Substitutions in a minibinder against a Cyanobacteriota nucleotidyltransferase

The target is a nucleotidyltransferase from Cyanobacteriota: MSSRTWKLRVRDILIAIESIRQRTSGLTYEAFSKNETLVDSILYKYVVIGEAARQIPEEIQKLAPDVPWRLMNDIRNVIAHEYFQVRLDIVWQGIHEELPLLVEPLQHLLESEAED

The starting minibinder has 79 residues: QKPYRMSKKQKRSLIIFFLQLAFLYYINKKKENKKNGEEDEEDEEFLKEILEILKEYAKDDPEIAELEKEFLEEVKKLQ

Computed backbone of the complex, before any changes:
């Protein structure tokens, strides 16, 4: 995988996080949780984040050591509609509390001169 | 160039969030498989991976150590 390819995957994560923020901006949890189409799109974005993370080489992942890459690599296996329709509160918390924490370390990673 | 570093609180929050997702997935899938009389060997490998990650982070963080304890108790109930 070329060095340009891993940067695209990092950008995919950042774009997905921003899309989640934009799509949930100004909503209450009640409004979010009752909109099945929105919930499905947000869960898909979580899958995108996990898949992109999994495609980033381990040597690049080590350059952002506080990002929990191993846990993110498996997010595709973790996210299922049936399971998370019961616990949308965890999904909602991630939108507002945890996913934003990834932005600065990933932006910093893009400034890296590292090659595959 | 030095890596970006998160505060301990930020790192803990992020780790706990992803662990909660993994925990929820495993427990619910295991309950469904048990209800149907099924076993999925990939689920047990996933469990091993989660437990390895939990143990590593729990060494330095009492909150994660408590989560590990709660997770192991839930897994034991599924045995």
């Amino acid at each position: 995988m070329s060095s340009r390819t891993w940067k695209l995957r990092v950008r995919d994560i950042l774009i997905a996080i921003e899309s989640i923020r934009q799509r949930t901006s100004g909503l209450t949890y009640e409004a979010f949780s009752k909109n099945e189409t929105l919930v499905d799109s947000i869960l898909y974005k979580y899958v995108v984040i996990g898949e992109a993370a999994r495609q980033i080489p381990e040597e690049i992942q080590k350059l952002a050591p506080d990002v929990p890459w191993r846990l993110m690599n498996d997010i595709r296996n973790v996210i299922a509609h049936e399971y998370f329709q019961v616990r949308l509160d965890i999904v909602w918390q991630g939108i507002h509390e945890e996913l934003p924490l990834l932005v600065e370390p990933l932006q910093h990673l893009l400034e890296s001169e590292a090659e595959d | 160039q030095k890596p970006y570093r998160m505060s301990k609180k930020q790192k803990r929050s992020l780790i706990i969030f992803f662990l909660q997702l993994a925990f929820l997935y495993y427990i619910n899938k295991k309950k469904e498989n048990k209800k149907n009389g099924e076993e999925d060997e990939e689920d047990e490998e996933f469990l091993k991976e989660i437990l390895e990650i939990l143990k590593e982070y729990a060494k330095d963080d009492p909150e994660i150590a408590e989560l590990e304890k709660e997770f192991l108790e839930e897994v034991k109930k599924l045995q």

All structures and binding effects described here are computed, and none has been measured.

Step 1 applies Pro3Asn/Glu56Trp to the starting design, the initial reference, and predicted affinity falls. Binder Pro3 rests against target Pro65, whereas Asn3 finds no lasting partner, and binder Arg5 also leaves that proline. In helix 2, Trp56 makes no stable contact where Glu56 grazed target Arg70. Neither substitution is kept.

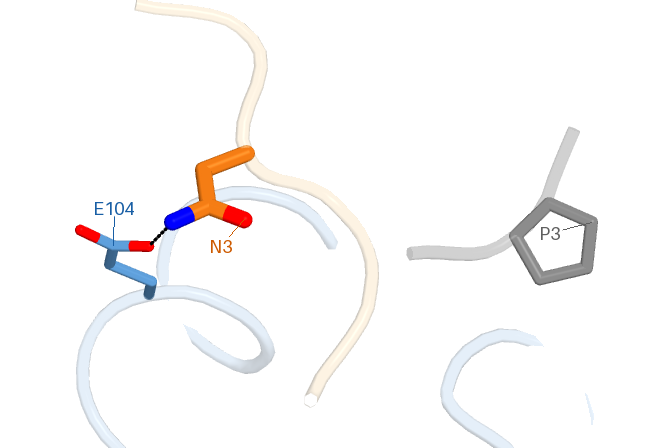
Pro3Asn near target Glu104, with the earlier binder overlaid on the new pose, the old side chain gray, the new one orange and the target blue. Each close-up shows one of several predicted models, with close polar atoms joined by dashes; the text goes by what most predictions agree on, which may be fewer bonds.

Step 2, Ser7Pro/Ala22Leu, is predicted to be helpful. Ala22 in binder helix 1 only brushes target Val78, while the larger leucine reaches target Leu71, Asp74 and Ile75, plausibly covering more nonpolar surface on that helix. Binder Tyr4 also gains a backbone hydrogen bond with target Leu63. Loop position 7 has no persistent contact either way, but proline could stiffen the loop, so the credit cannot be divided. This variant becomes the reference.

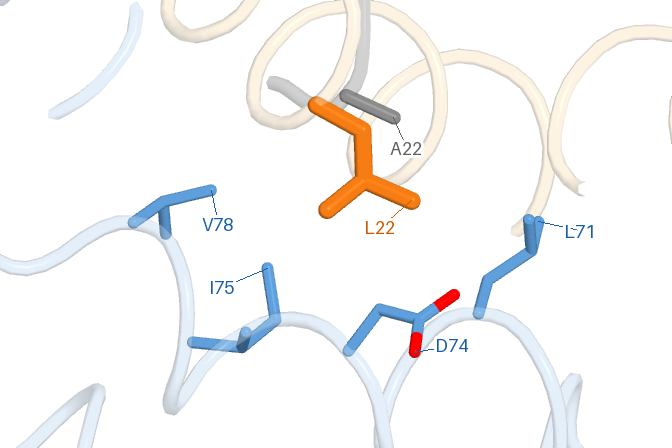
Ala22Leu beside target Leu71, Asp74, Ile75 and Val78.

In step 3, Leu22Gly/Asn28Asp/Phe46Leu underperforms in silico. Glycine gives up the packing just gained at binder position 22 and may also loosen the helix. Binder Asp28 loses the asparagine's packing against target Tyr83 and its hydrogen bond to that residue's backbone. Binder Leu46 meets target Asp74 as the phenylalanine did. The reference stands.

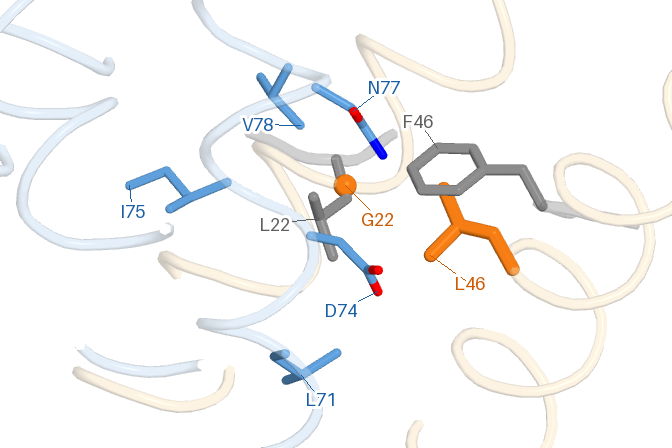
Leu22Gly and Phe46Leu with target Leu71, Asp74, Ile75, Asn77 and Val78.

Step 4 introduces Met6Leu/Tyr25Ala/Glu52Asp, which the calculation favors. In the binder's N-terminal loop, Leu6 keeps the backbone hydrogen bond to target Asp66 and adds nonpolar contact with target Pro105. Binder Ala25 retains target Val78 but gives up the tyrosine's contacts with Asn77 and Tyr83, while binder position 52 stays peripheral. Elsewhere, binder Ile15 meets target Leu71, and binder Glu49 forms a salt bridge with target Arg70. The gain may reflect a better overall fit, and all three substitutions pass into the new reference.

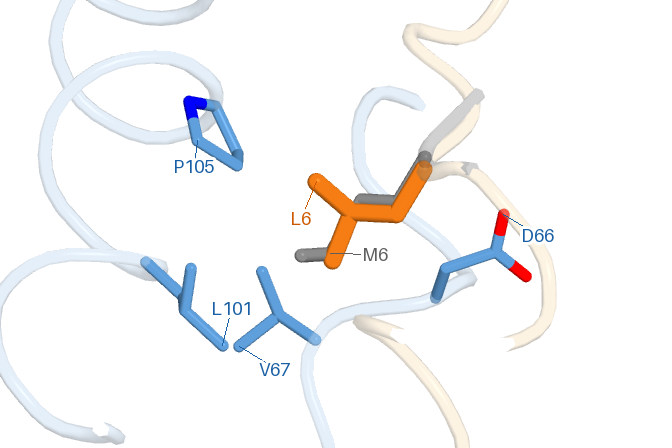
Met6Leu among target Asp66, Val67, Leu101 and Pro105.

Predicted affinity falls in step 5 with Gln10Lys/Leu14Ile/Glu49Ser. Binder Lys10 still lies against target Leu101, and binder Ile14 keeps target Pro68, Leu101 and Leu102 while losing Glu98. In helix 2, Ser49 replaces the salt bridge to target Arg70 with a hydrogen bond, giving up a complementary charge. The variant is set aside.

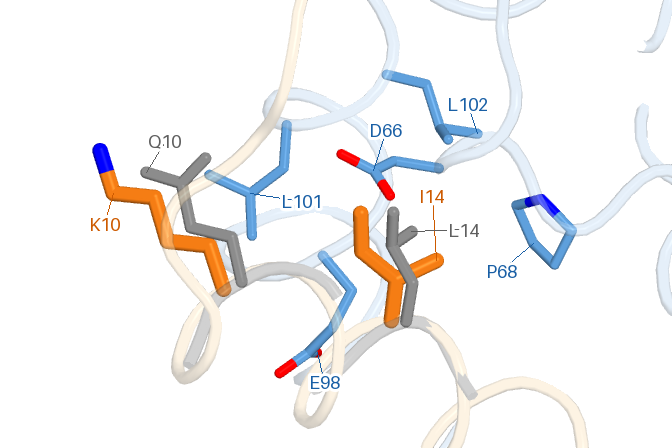
Leu14Ile and Gln10Lys with target Asp66, Pro68, Glu98, Leu101 and Leu102.

Step 6, Gln10Lys/Leu14Ile, is predicted to be harmless but brings no gain, so the reference stays. Both side chains make the same contacts as in step 5. Since the two variants differ only at binder position 49, the earlier loss points to Glu49Ser, probably through removal of the salt bridge.

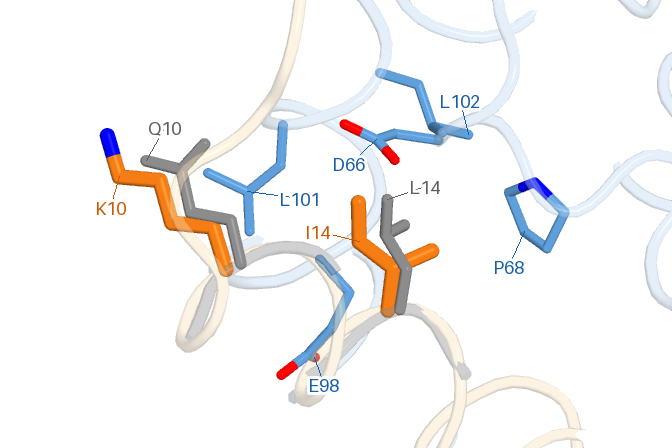
Leu14Ile and Gln10Lys facing target Pro68, Glu98, Leu101 and Leu102.

The combination in step 7, Leu14Ile/Asp43Leu/Glu49Ser, is computed to be unfavorable. Binder Ile14 packs as before, and position 43 has no lasting target contact as either residue. Binder Ser49 now hydrogen-bonds to target Asp74, and the missing charge pair with target Arg70 is again the likeliest cost. Nothing is carried forward.

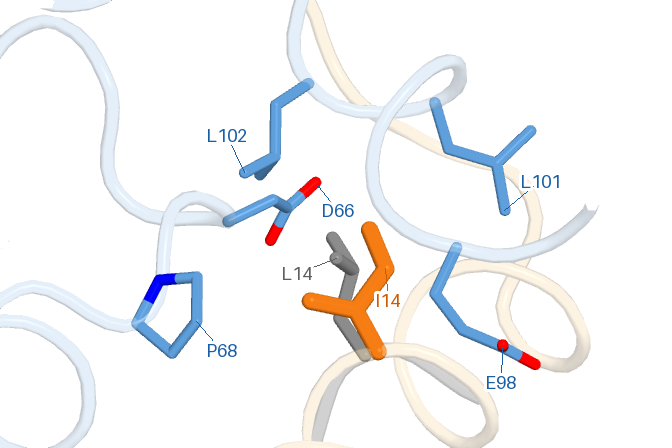
Leu14Ile surrounded by target Asp66, Pro68, Glu98, Leu101 and Leu102.

With Phe18Met/Glu32Asp/Phe46Met in step 8, predicted affinity falls sharply. The ring of binder Phe18 sits in a hydrophobic patch formed by target Pro68, Leu71, Met72 and Ile75. Methionine loses the proline and presumably fills the space less well. Binder Met46 largely withdraws from target Val78, and binder position 32 stays uninvolved. Either lost ring could contribute, and the reference keeps both.

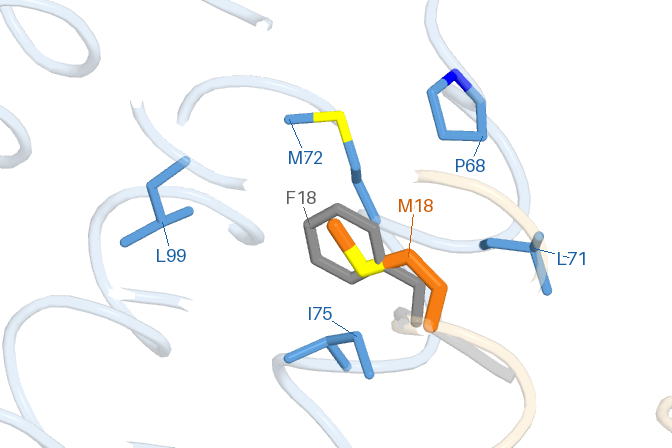
Phe18Met against target Pro68, Leu71, Met72, Ile75 and Leu99.

Step 9, Ser13Tyr/Phe18Val/Leu21Met, is strongly disfavored by the calculation and is dropped. The short valine at binder position 18 no longer reaches target Met72 or Ile75, again suggesting an underfilled patch. Binder Tyr13 also forfeits the serine's hydrogen bond to target Glu98, and binder Met21 trades target Ile75 for Ile90.

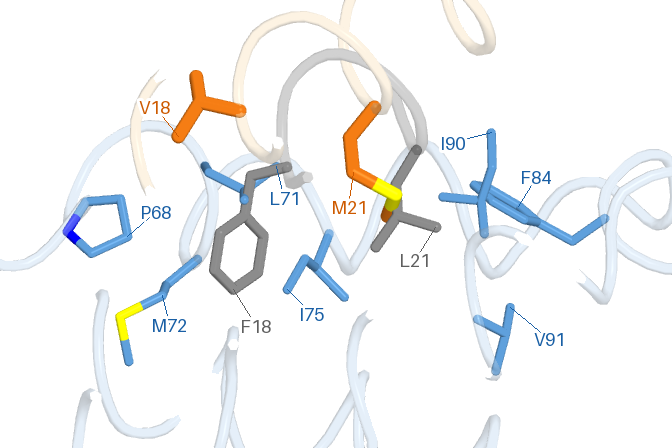
Leu21Met and Phe18Val with target Pro68, Leu71, Met72, Ile75, Phe84 and Ile90.

In step 10, Leu6Gln/Glu32Asn/Phe46Leu is predicted to be very harmful. Binder Gln6 keeps the leucine's contacts and adds a hydrogen bond to the backbone of target Leu101. Binder Leu46 still meets target Val78, and binder Asn32 is marginal. The backbone bond between binder Tyr4 and target Leu63 disappears, but it also did in step 6 without penalty. The contacts therefore do not explain so large a loss, and the variant is discarded.

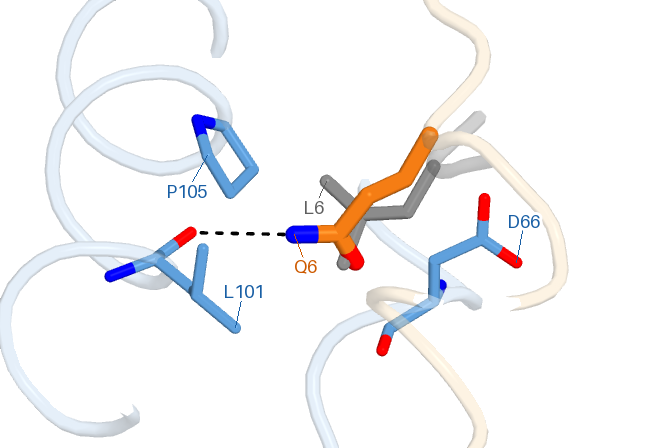
Leu6Gln next to target Asp66, Leu101 and Pro105.

Ile15Leu/Glu49Ser, in step 11, underperforms the reference in silico and is not adopted. Binder Leu15 only skims target Leu71, where isoleucine packed, and binder Ser49 again offers target Arg70 just a hydrogen bond. The result agrees with the earlier indication that serine is a poor replacement for this glutamate.

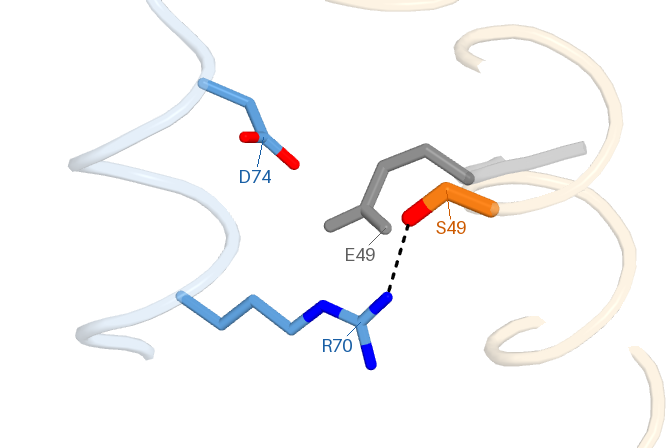
Glu49Ser with target Arg70 and Asp74.

Step 12 makes Lys2Arg/Glu49Asp/Ile53Val, and predicted affinity falls. Binder Asp49 preserves the salt bridge to target Arg70 but no longer packs against target Asp74, whose like charge remains close. The smaller binder Val53 keeps target Leu71 and loses Arg70, while binder Arg2 lacks the backbone hydrogen bond to target His108. Keeping the salt bridge evidently does not offset these changes, and the reference holds.

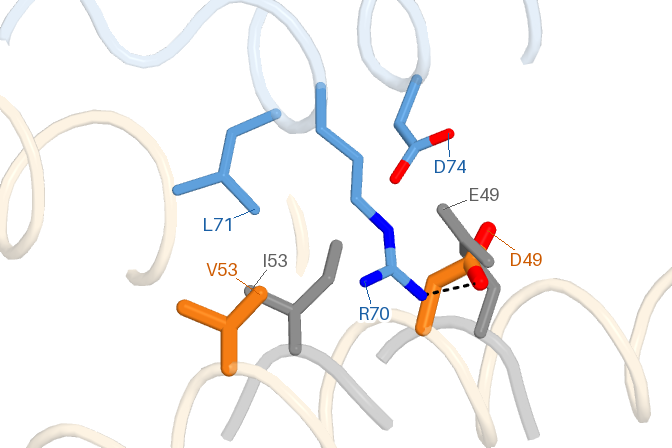
Glu49Asp and Ile53Val opposite target Arg70, Leu71 and Asp74.

In step 13, Pro3Val/Leu22Tyr/Leu24Met is computed to be highly unfavorable. Binder Val3 reproduces the proline's contacts. Binder Tyr22 keeps target Asp74 but loses Ile75, perhaps because its bulky, polar-tipped ring fits poorly where leucine did. Binder Met24 shifts from target Phe84 toward Val86 and Ile90, which may add to the cost. None is retained.

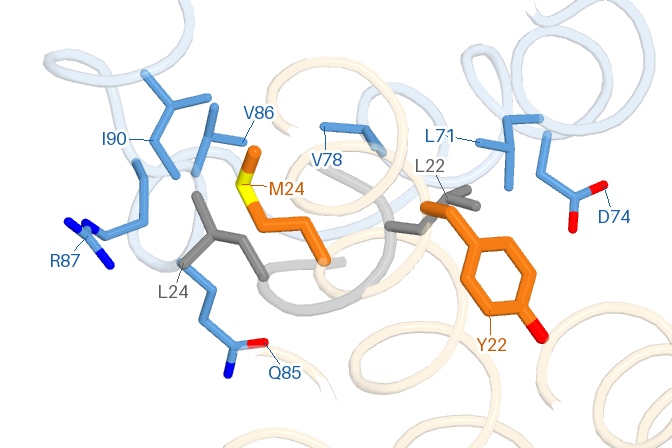
Leu24Met and Leu22Tyr with target Leu71, Asp74, Val78, Val86, Arg87 and Ile90.

Step 14, Leu19Met/Asn28Glu, leaves predicted affinity about level and the reference in place. Binder Met19 takes over the hydrophobic contact with target Leu71. Binder Glu28 loses the hydrogen bond to the backbone of target Tyr83, but still lies against that residue and reaches target Val86, which may compensate.

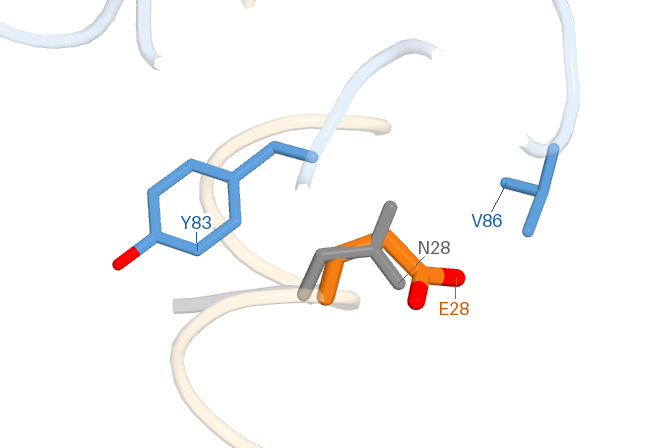
Asn28Glu beside target Tyr83 and Val86.

Leu14Asn/Phe17Tyr/Leu22Ile, in step 15, underperforms by a wide margin in silico. Binder Asn14 forms hydrogen bonds with target Glu98 but abandons target Pro68, Leu101 and Leu102. Binder Tyr17 likewise exchanges packing against target Tyr46 for a hydrogen bond, whereas binder Ile22 broadens its contacts. Polar bonds appear to be a poor trade for nonpolar burial here, and the set is rejected.

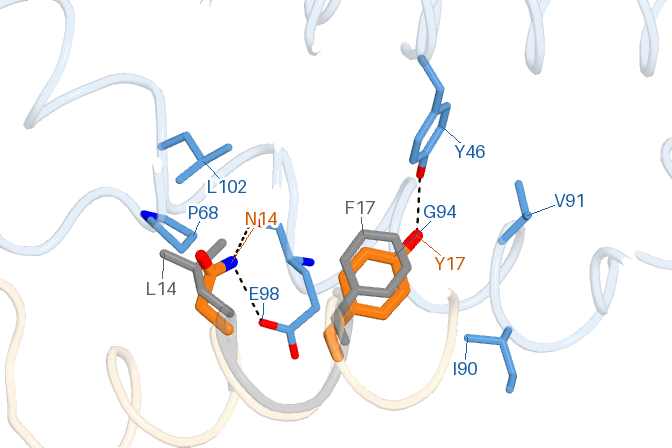
Phe17Tyr and Leu14Asn among target Tyr46, Pro68, Ile90, Gly94, Glu98 and Leu102.

In step 16, Leu14Ile/Gln20Arg is computed to be roughly neutral, and the reference is unchanged. Binder Ile14 again holds target Pro68, Leu101 and Leu102, supporting the view that hydrophobic character matters more there than exact branching. Binder Arg20 loosens the glutamine's contact with target Ile90 at no evident net cost.

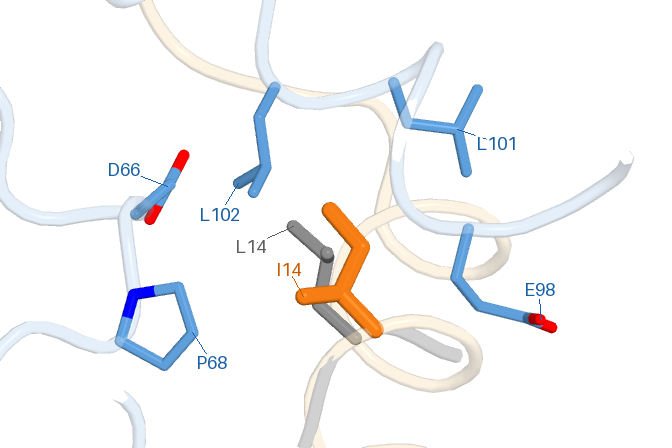
Leu14Ile with target Asp66, Pro68, Glu98, Leu101 and Leu102.

Step 17 brings Leu6Ile/Leu14Arg/Leu21Asp, and predicted affinity falls steeply. The binder cannot be placed reliably on the target, so its new contacts are unknown. In the reference, binder Leu14 covers target Pro68, Leu101 and Leu102, and binder Leu21 covers target Ile75 and Phe84. Burying charges on these surfaces is probably costly, although Leu6Ile may contribute too. The leucines stay.

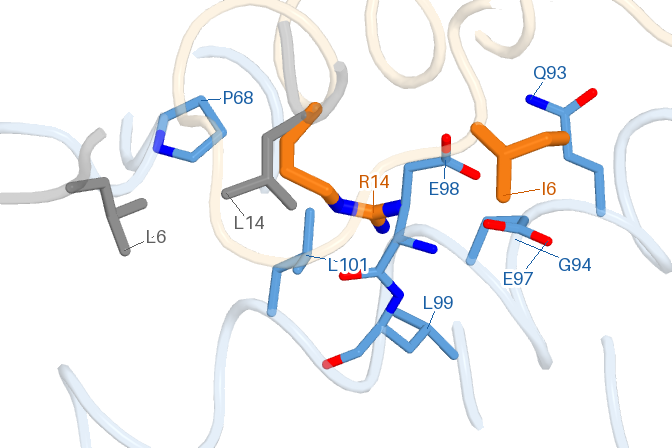
Leu14Arg and Leu6Ile, overlaid on the earlier design's pose, near target Pro68, Glu97, Glu98 and Leu101.

Arg5Tyr/Leu24Tyr/Glu32Gln, in step 18, is predicted to be harmless, though it does not displace the reference. Binder Tyr5 stays on target Pro65 without the salt bridge to target Asp66. Binder Tyr24 moves from target Phe84 and Arg87 to Ile90, and binder Gln32 scarcely reaches the target. These positions seem to allow some variation.

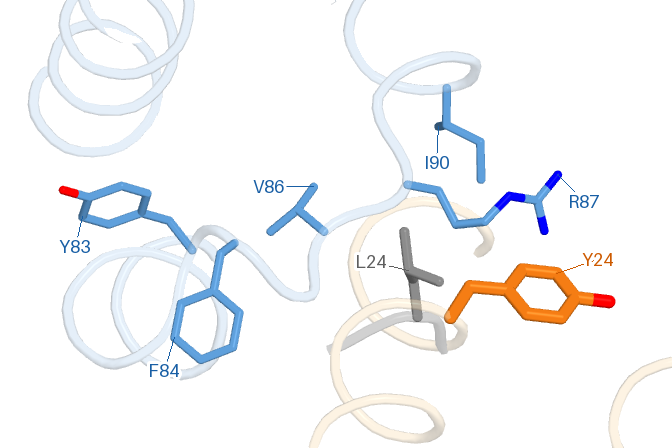
Leu24Tyr with target Tyr83, Phe84, Val86, Arg87 and Ile90.

In step 19, Pro3Gly/Ile15Phe/Asn28Asp is heavily disfavored by the calculation. Binder Gly3 releases target Leu63 and Pro65 and probably makes the loop more mobile. Binder Asp28 moves to target Phe84, and both it and binder Lys29 lose target Tyr83, while binder Phe15 still touches target Leu71. The damage may thus come from both ends of the interface, and the variant is not kept.

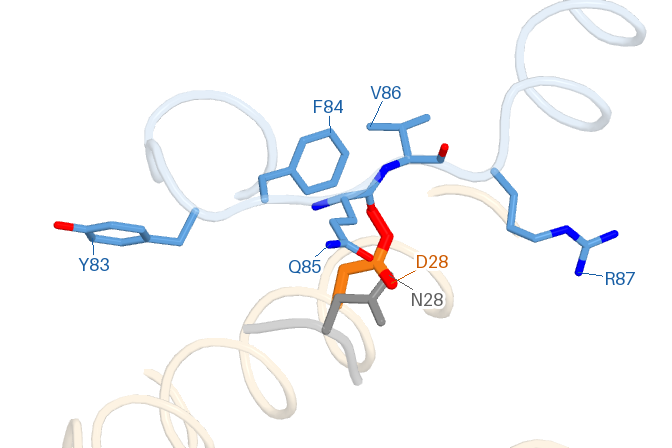
Asn28Asp near target Tyr83, Phe84, Gln85, Val86 and Arg87.

The best design is the reference from step 4, carrying Met6Leu/Ser7Pro/Ala22Leu/Tyr25Ala/Glu52Asp. It far outperforms the start in silico, and its interface is modelled with confidence.

Its sequence is: QKPYRLPKKQKRSLIIFFLQLLFLAYINKKKENKKNGEEDEEDEEFLKEILDILKEYAKDDPEIAELEKEFLEEVKKLQ

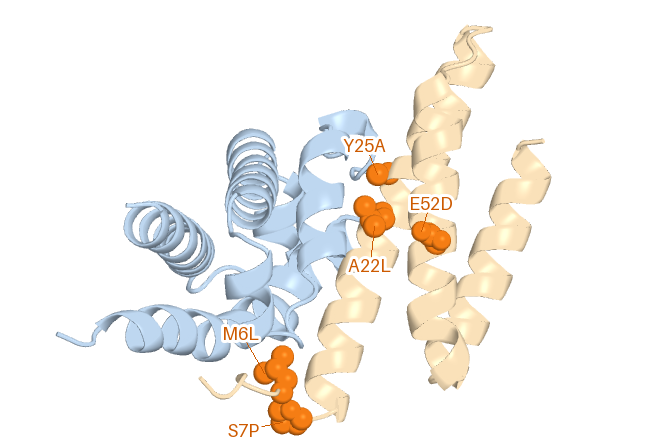
The final complex, with the target pale blue, the binder pale orange and side chains that differ from the start as orange spheres.

The predictions favor a binder whose first helix presents a continuous hydrophobic face, although grouped substitutions make most single-position preferences inferences. That face has leucine or isoleucine at position 14 against target Pro68, Leu101 and Leu102, Phe17 against target Tyr46 and Ile90, and Phe18 in the patch around target Met72. Binder Leu21 and Leu22 extend it across target Ile75 and Phe84, and alanine suffices at binder position 25.

Around this core, the favored design anchors its loop with Pro3 on target Pro65 and Leu6 on target Pro105. It reaches target Tyr83 with asparagine or glutamate at position 28, and its second helix sets Phe46 against target Val78 and both Glu49 and Ile53 against target Arg70. The calculations disfavor variants with polar or charged residues at binder positions 14 and 21, glutamine at 6, glycine at 3 or 22, tyrosine at 22, aspartate at 28, serine at 49, or no aromatic ring at 18 or 46.